# Fitting a nanobody to small nuclear ribonucleoprotein polypeptide A

The surface this nanobody covers on small nuclear ribonucleoprotein polypeptide A, a spliceosomal protein, spans two helical stretches, a short strand and the loops beside it.

The target sequence: MAVQDARPNHTIYINNLNEKIKKDELKKSLYAIFSQFGQILDILVSRSLKMRGQAFVIFKEISSATNALRSMQGFPFYDKPMVNSPQKKKGIG

The starting nanobody: QLQLVESGGGLVQAGGSMRLSCAASRNIVNLGLGWHRQAPGKQRELVAKIVYEKPDRQDSVKGRFTISRDNTKNTVYLQMNSLKVEDTAVYYCAAWSQSLFKFYWGQGTQVTVSS

The predicted pose of the binder on its target:
Amino acid sequence: MAVQDARPNHTIYINNLNEKIKKDELKKSLYAIFSQFGQILDILVSRSLKMRGQAFVIFKEISSATNALRSMQGFPFYDKPMVNSPQKKKGIG
Amino acid sequence: QLQLVESGGGLVQAGGSMRLSCAASRNIVNLGLGWHRQAPGKQRELVAKIVYEKPDRQDSVKGRFTISRDNTKNTVYLQMNSLKVEDTAVYYCAAWSQSLFKFYWGQGTQVTVSS
Repeated sequence: MAVQDARPNHTIYINNLNEKIKKDELKKSLYAIFSQFGQILDILVSRSLKMRGQAFVIFKEISSATNALRSMQGFPFYDKPMVNSPQKKKGIG
Repeated sequence: QLQLVESGGGLVQAGGSMRLSCAASRNIVNLGLGWHRQAPGKQRELVAKIVYEKPDRQDSVKGRFTISRDNTKNTVYLQMNSLKVEDTAVYYCAAWSQSLFKFYWGQGTQVTVSS
């Protein structure tokens, strides 16, 4: 019997991102890294004061999101450690 | 290019111990390092990693597995104790390069735990 993640979230919320990185470069780099864990449906980045330094990575499969979250947690990305968590409450939409 | 080669896998009885090694073709000082595993019919999952010098481990192996590294030998280790049948998997060494924005993977080594 496989243990299944009961949290119904395909989306990883990423914080502590380097705010000096332009939106398009950040999306490209996040895709290059996170696509190794599964199919990505979308990556959301905003440079607004409220949302800068943050991103959302939306996976097709919850298991892919869970693996990606754990695997990248705390690893340096543009000289800052990633702070990842499951998205539970909508800050967008 | 970074090459990773795992060794030390094999057959072991439940309750036993095994140490996996991963030799890197380059200096590992500035790399994130980890071990992942993939059981039949399952997705590859993180087992343990070192982030900046601090080990982090999956809850199911906490207290049983220890990740370490020897920077002078460019080698990463996974010491596995109190092995259980559910630990049976192909174990992969992984390295994260921030400068190249890339994960590097070894070819894997089979660990089989028999009851």

On the target, the helices contribute Ser29, Ala32, Ile33, Gln36 and Phe37, then Ser63, Ser64, Asn67, Arg70, Ser71 and Met72. The strand carries Phe75, Pro76 and Phe77, and the loops add Gln73, Tyr78 and Asp79. Numbering is sequential along each chain and follows no antibody scheme.

Every structure and binding effect here is computed, not measured. Each variant makes substitutions in the best nanobody so far, the incumbent, and is compared with it.

## p.Val51Ile

Is p.Val51Ile tolerated without loss of affinity? Yes, predicted affinity is about the same. In the binder's CDR2 loop, valine and isoleucine both rest against the target's Gly74 and Phe75, so the extra carbon seems to add little. The starting design remains the incumbent.

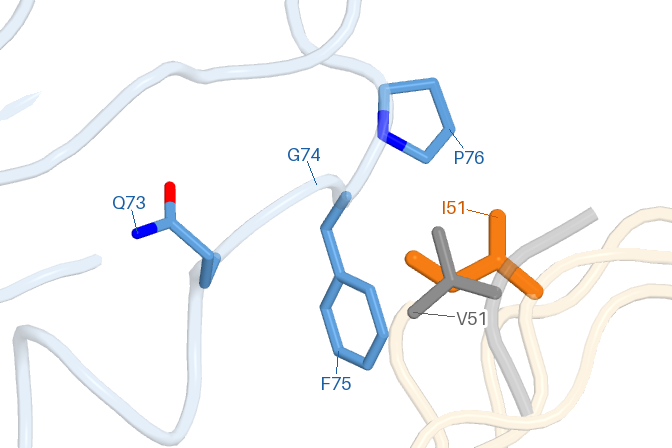
The p.Val51Ile site, with the old side chain in gray, the new one in orange, and target Gln73, Gly74, Phe75 and Pro76 in blue. These views use one predicted model apiece and draw its polar contacts as dashes; a bond that most other predictions lack is treated as absent in the text.

## p.Val51Tyr

Is binding lost with p.Val51Tyr? No, predicted binding improves, and this variant becomes the incumbent. Tyrosine lies against target Phe75 and Pro76, where valine meets Gly74 and Phe75. Aromatic rings pair well with both phenylalanine and proline, which may explain the gain. Elsewhere, binder Trp96 picks up packing with target Pro76, and binder Phe101 with target Ser29 and Ile33.

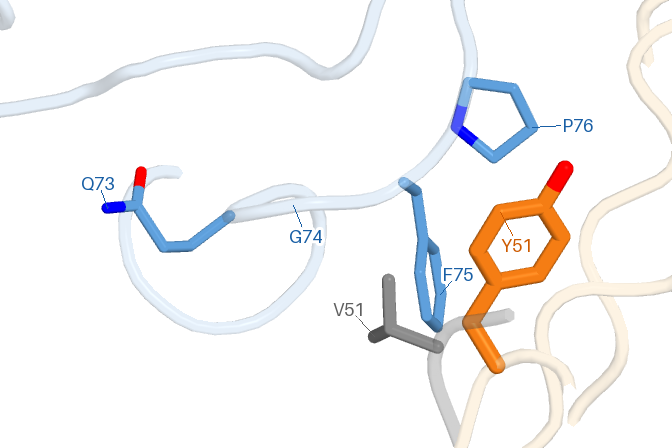
The p.Val51Tyr substitution beside target Gly74, Phe75 and Pro76.

## p.Lys49Tyr + p.Phe103Met

Is it fair to say that p.Lys49Tyr + p.Phe103Met outperforms the incumbent? No, it is predicted to do far worse. In the incumbent, Lys49 hydrogen-bonds to the backbone of target Arg70, while Phe103 covers target Gln36, Phe37, Met72 and Phe75. The variant cannot be placed reliably on the target, and neither substitution can be blamed alone.

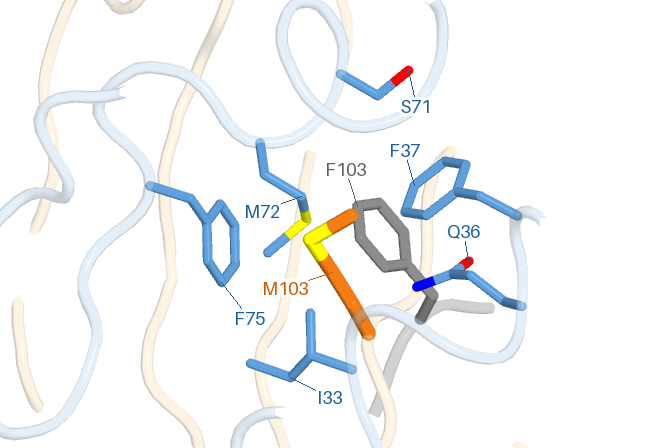
The p.Phe103Met substitution near target Gln36, Phe37, Met72 and Phe75.

## p.Gly32Ile + p.Tyr51Met

If p.Gly32Ile + p.Tyr51Met were built, would it beat the incumbent? Probably not; it is expected to fall far short, and no dependable binding arrangement emerges. Binder Gly32, in CDR1, only grazes target Phe75, and isoleucine may not fit there. Methionine also removes the ring lying on target Phe75 and Pro76. Either change could be responsible.

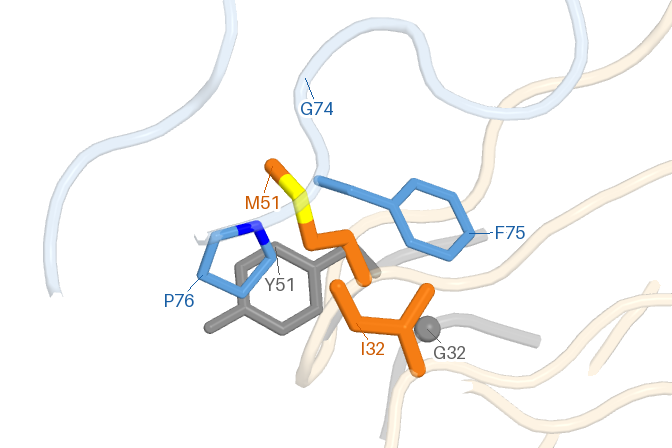
The p.Gly32Ile + p.Tyr51Met pair with target Gly74, Phe75 and Pro76.

## p.Trp96Leu

Can the binder take p.Trp96Leu without losing affinity? No, predicted affinity drops sharply. Trp96, in CDR3, spreads across target Ile33, Met72, Phe75 and Pro76 and hydrogen-bonds to the Pro76 backbone. Leucine is probably too small for this hydrophobic patch, although the variant's placement is too uncertain to show its contacts.

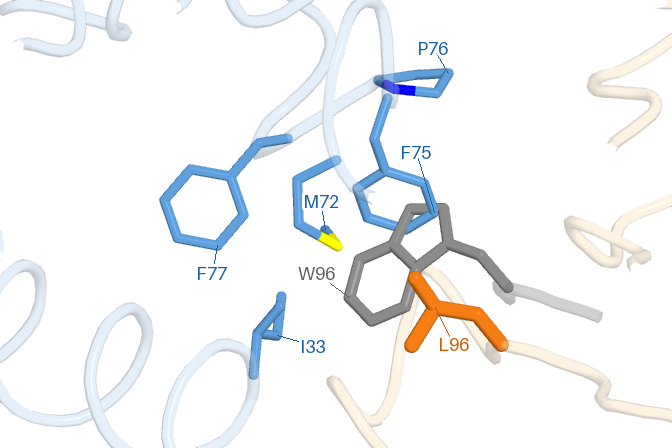
The p.Trp96Leu substitution among target Ile33, Met72, Phe75 and Pro76.

## p.Gly32Glu

Does p.Gly32Glu cost binding? Yes, computed binding declines steeply, with no trustworthy pose. This time the binder's glycine changes alone. Its contact with target Phe75 is faint, so its value may lie in taking up no room, whereas glutamate brings bulk and charge beside a hydrophobic ring.

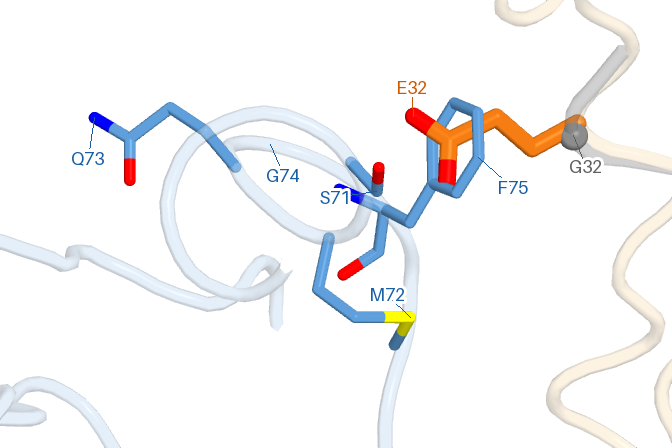
The p.Gly32Glu variant laid onto the earlier design's pose, near target Met72, Gln73, Gly74 and Phe75.

## p.Phe101Ile

Does p.Phe101Ile outperform the incumbent? It does in the prediction, and it is carried forward. Isoleucine keeps this CDR3 position against target Ser29, Ile33 and Phe77 while giving up phenylalanine's contact with Tyr78. A compact, branched side chain may sit more comfortably on the helix, though the contacts alone do not explain the gain.

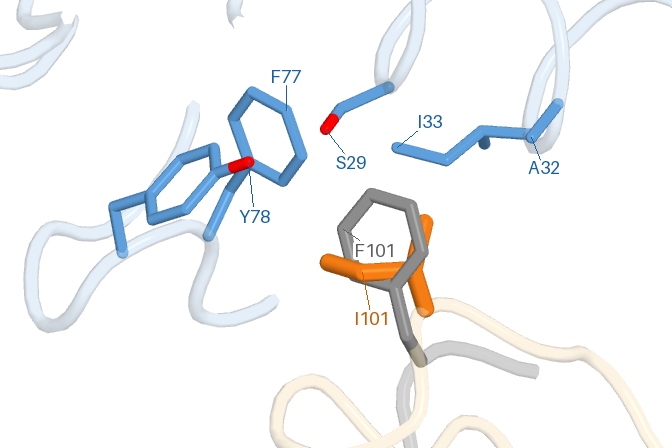
The p.Phe101Ile substitution facing target Ser29, Ile33, Phe77 and Tyr78.

## p.Lys49Trp

Would a nanobody with p.Lys49Trp beat the incumbent? Probably not; its modelled binding is much weaker. Lysine lies along target Ser71, Gln73 and Phe75 and hydrogen-bonds to the backbones of Arg70 and Gln73. Tryptophan instead engages target Gly74 and Pro76, and the whole binder shifts.

Some new contacts form, but the binder's framework loses hydrogen bonds from Gln43 to target Ser63 and from Arg44 and Leu46 to target Asn67. The site appears to suit a slender, flexible donor better than a broad ring.

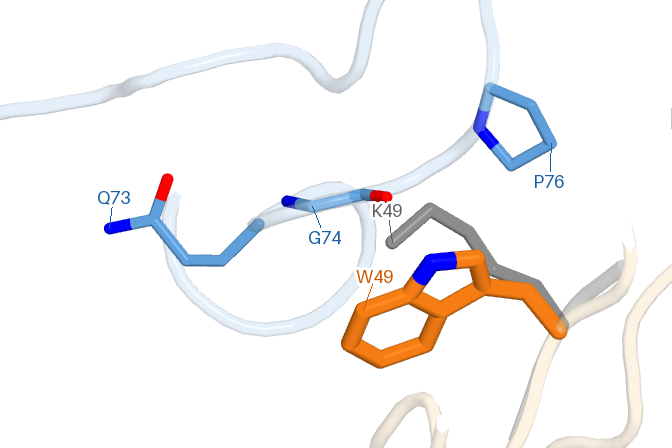
The p.Lys49Trp site with target Gln73, Gly74 and Pro76, the old binder laid onto the new pose.

## p.Gly32Leu + p.Gln98Asp

Is p.Gly32Leu + p.Gln98Asp tolerated? No, much of the predicted affinity is lost, and the binder finds no convincing position. Leucine adds bulk near target Phe75. Aspartate replaces a glutamine that touches target Pro76 and hydrogen-bonds to the backbones of Tyr78 and Asp79. Crowding, lost hydrogen bonds and repulsion from Asp79 are all plausible, but this pair cannot separate them.

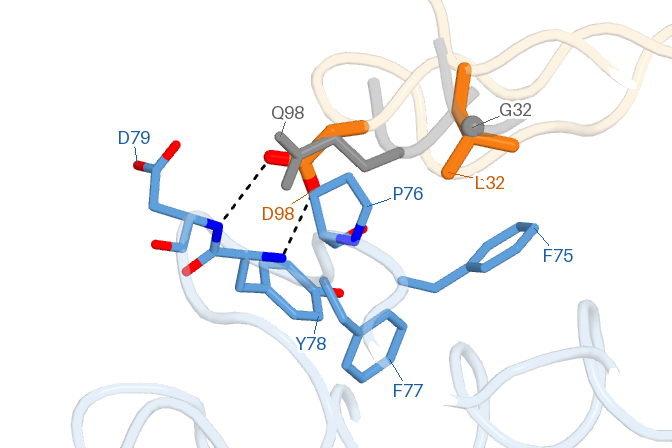
The p.Gly32Leu + p.Gln98Asp pair along target Phe75, Pro76, Tyr78 and Asp79.

## p.Trp96Phe + p.Leu100Glu

Is binding lost with p.Trp96Phe + p.Leu100Glu? No, it is predicted to strengthen, and both substitutions join the incumbent. Phe96 retains target Ile33, Met72 and Phe75 but drops tryptophan's contacts with Pro76 and Phe77, including the backbone hydrogen bond. Binder Phe103 now reaches target Ile33 too.

Neither leucine nor glutamate at binder position 100 touches the target consistently. The smaller ring seems sufficient at 96, but the credit belongs to the pair.

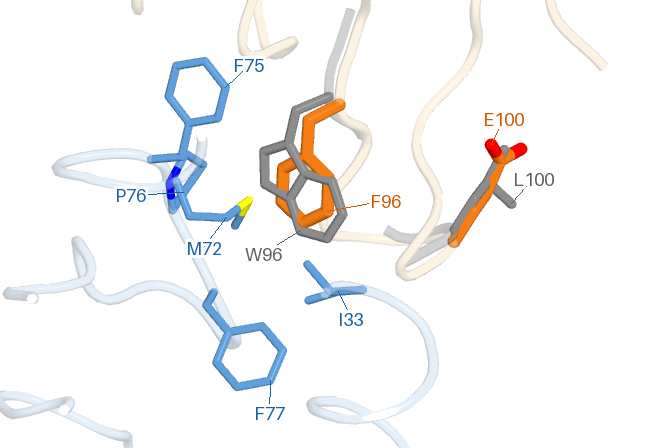
The p.Trp96Phe + p.Leu100Glu pair with target Ile33, Met72, Phe75 and Pro76.

## p.Phe103Tyr

Can p.Phe103Tyr be said to outperform the incumbent? No, predicted performance is on par, so phenylalanine stays. Both rings contact target Ile33, Gln36, Phe37 and Met72. Tyrosine adds a hydrogen bond to the backbone of target Ser71 but loses Phe75, and the two effects may cancel.

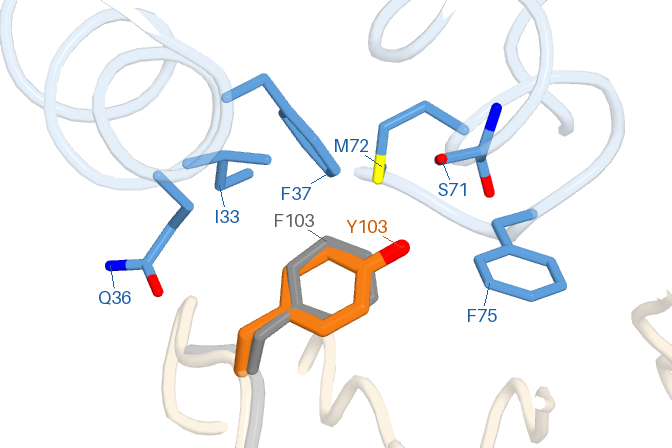
The p.Phe103Tyr substitution among target Ile33, Phe37, Ser71 and Phe75.

## p.Asp56Tyr + p.Gln58Asn

Assuming p.Asp56Tyr + p.Gln58Asn were made, would it beat the incumbent? Probably not; it is expected to bind less well. Binder Gln58 hydrogen-bonds to target Arg70, which the shorter asparagine only brushes. Tyr56 also just skims Arg70, where aspartate has no stable contact, and binder Lys49 gains a bond to the target's Ser71 backbone. Which substitution causes the decline is unresolved.

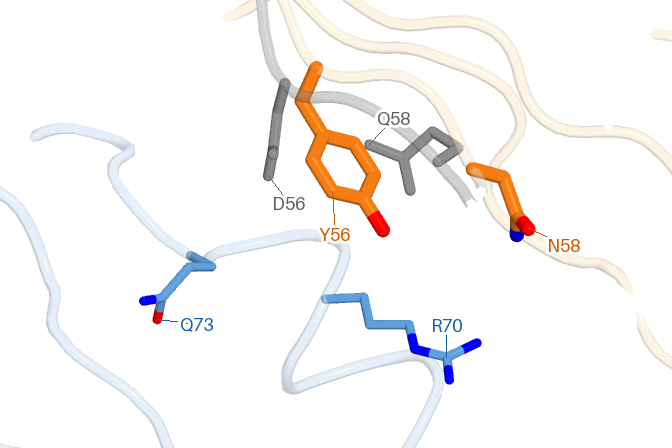
The p.Asp56Tyr + p.Gln58Asn pair near target Arg70 and Gln73.

## p.Tyr51Ile

Does affinity survive p.Tyr51Ile? No, the predicted loss is large. Isoleucine still touches target Phe75 and Pro76 and adds Gly74. Binder Tyr52 gains target Pro76, while binder Lys49 loses its packing with target Ser71. These changes hardly explain so big a drop, which suggests that the tyrosine ring offers more than simply reaching the same neighbours.

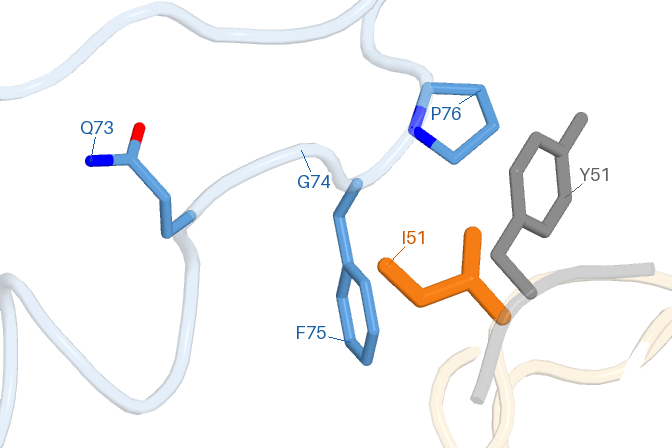
The p.Tyr51Ile substitution beside target Gly74, Phe75 and Pro76.

## p.Tyr51Arg + p.Ile101Leu

Does binding suffer with p.Tyr51Arg + p.Ile101Leu? Yes, modelled binding falls heavily. Arg51 has no lasting contact to replace tyrosine's hold on target Phe75 and Pro76. Leu101 meets target Lys28 and Ser29, leaving Ile33 and Phe77. The binder shifts, making new contacts but losing its framework hydrogen bonds to target Ser63 and Asn67. Losing the tyrosine is a likely contributor, though leucine may share the blame.

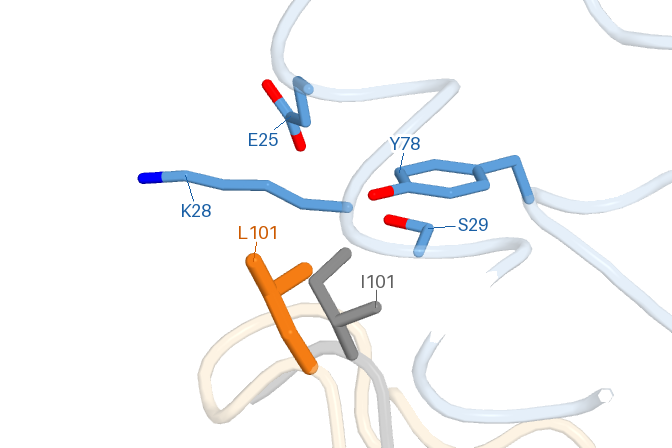
The p.Ile101Leu site with target Glu25, Lys28, Ser29 and Tyr78, the old binder laid onto the new pose.

## p.Phe103Ile

Is it fair to say that p.Phe103Ile outperforms the incumbent? Yes, it is predicted to bind better and takes its place. Isoleucine keeps target Ile33, Gln36 and Phe37 and releases Met72 and Phe75, while binder Leu46 gains target Ser71. With binder Phe96 already covering Met72 and Phe75, a smaller neighbour may let the interface settle more closely.

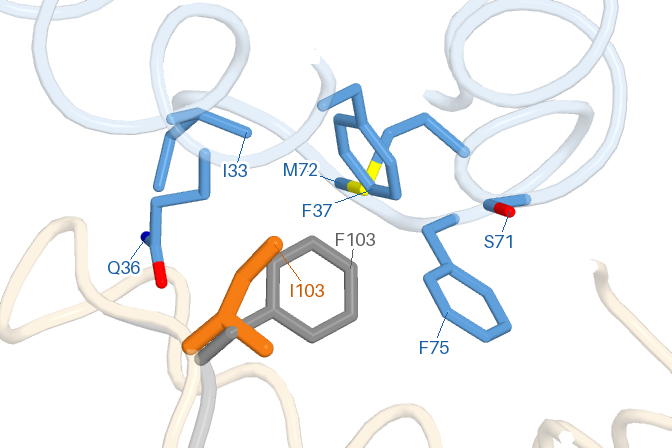
The p.Phe103Ile substitution with target Ile33, Gln36, Phe37, Met72 and Phe75.

## p.Phe96Leu

If built, would p.Phe96Leu beat the incumbent? Probably not; its computed binding is far poorer. Leucine holds target Met72 and Phe75 but misses Ile33. Binder Lys49 loses packing with target Gln73 and Phe75, and binder Tyr51 trades target Pro76 for a bond to the Ser71 backbone. As with p.Trp96Leu, the result suggests that spanning this patch takes an aromatic ring.

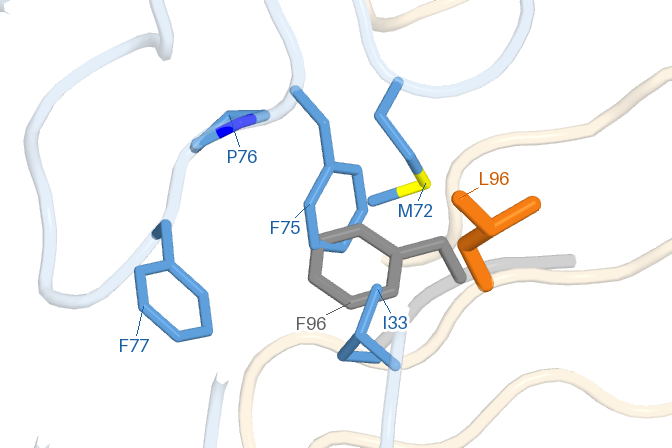
The p.Phe96Leu substitution facing target Ile33, Met72 and Phe75.

## p.Gln58Ala

Is p.Gln58Ala tolerated without loss of affinity? Yes, predicted affinity is essentially unchanged, and the incumbent stays. In this incumbent Gln58 has no persistent target contact, and alanine has none either. Binder Lys49 loses its hydrogen bond to the target's Arg70 backbone, so that single bond appears dispensable.

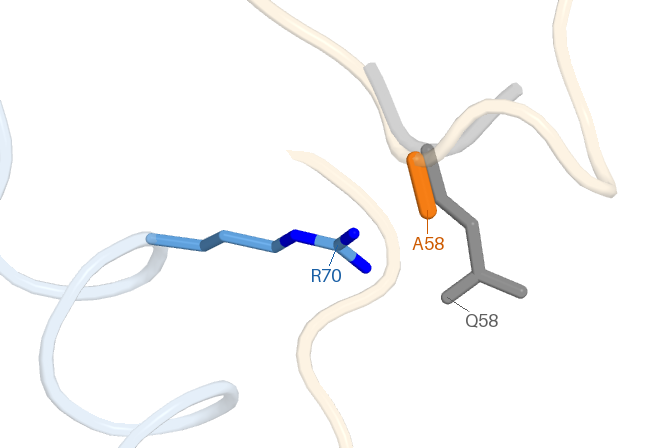
The p.Gln58Ala substitution near target Arg70.

## p.Gly32Arg + p.Arg57Lys

Is binding lost with p.Gly32Arg + p.Arg57Lys? Yes, predicted binding declines severely, leaving no credible pose. Binder Arg57 makes no regular target contact, and lysine preserves its charge. Suspicion therefore falls on the large arginine replacing glycine beside target Phe75, which fits the other variants at that position but is not isolated here.

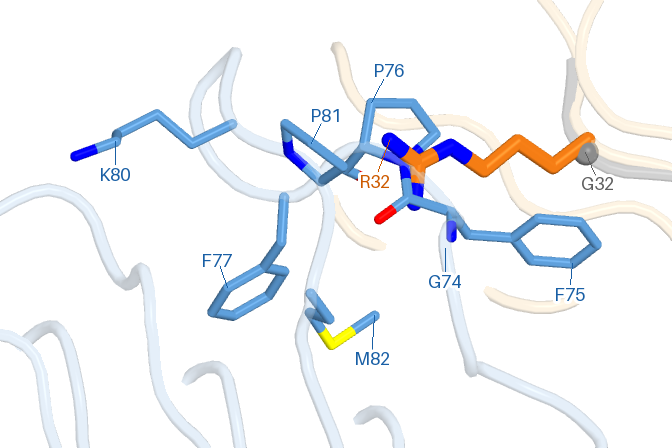
The p.Gly32Arg site, with the variant laid onto the earlier design's pose, near target Gly74, Phe75, Pro76 and Phe77.

## The final design

The best design carries p.Val51Tyr + p.Trp96Phe + p.Leu100Glu + p.Phe101Ile + p.Phe103Ile. It is predicted to bind far better than the start, with a confidently modelled interface.

Its sequence: QLQLVESGGGLVQAGGSMRLSCAASRNIVNLGLGWHRQAPGKQRELVAKIYYEKPDRQDSVKGRFTISRDNTKNTVYLQMNSLKVEDTAVYYCAAFSQSEIKIYWGQGTQVTVSS

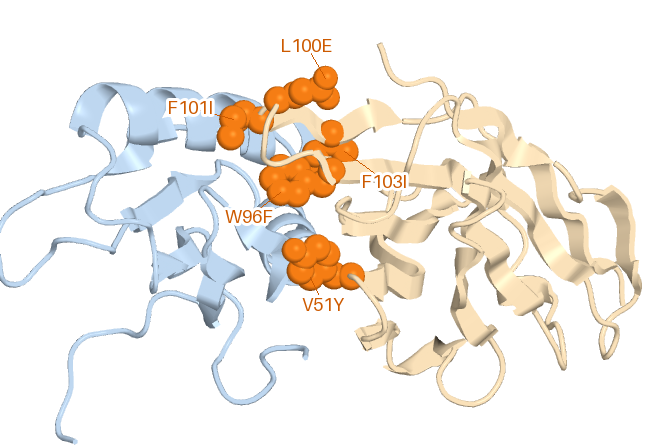
The final complex, with the target in pale blue, the binder in pale orange, and side chains that differ from the start as orange spheres.

## What this target wants from a binder

The predictions favor well-fitted hydrophobic cover over the target's Ile33, Met72, Phe75 and Pro76. On the binder, that means tyrosine at 51 and an aromatic ring at 96. At 101 and 103, which both meet target Ile33, isoleucine does better than phenylalanine, so bigger is not always better.

Polar contacts surround this core in the final model. Binder Lys49 bonds to the backbone of target Arg70, and binder Gln98 to the backbones of target Tyr78 and Asp79. In the binder's framework, Gln43 bonds to target Ser63 and Ser64, Arg44 and Leu46 to target Asn67, and Trp105 to target Gln36, although no variant tests those framework residues.

The predictions also favor keeping the binder's Gly32, since every variant replacing it fares far worse, though only glutamate is tried alone. They argue against a bulky aromatic at 49, leucine at 96, and giving up the tyrosine at 51.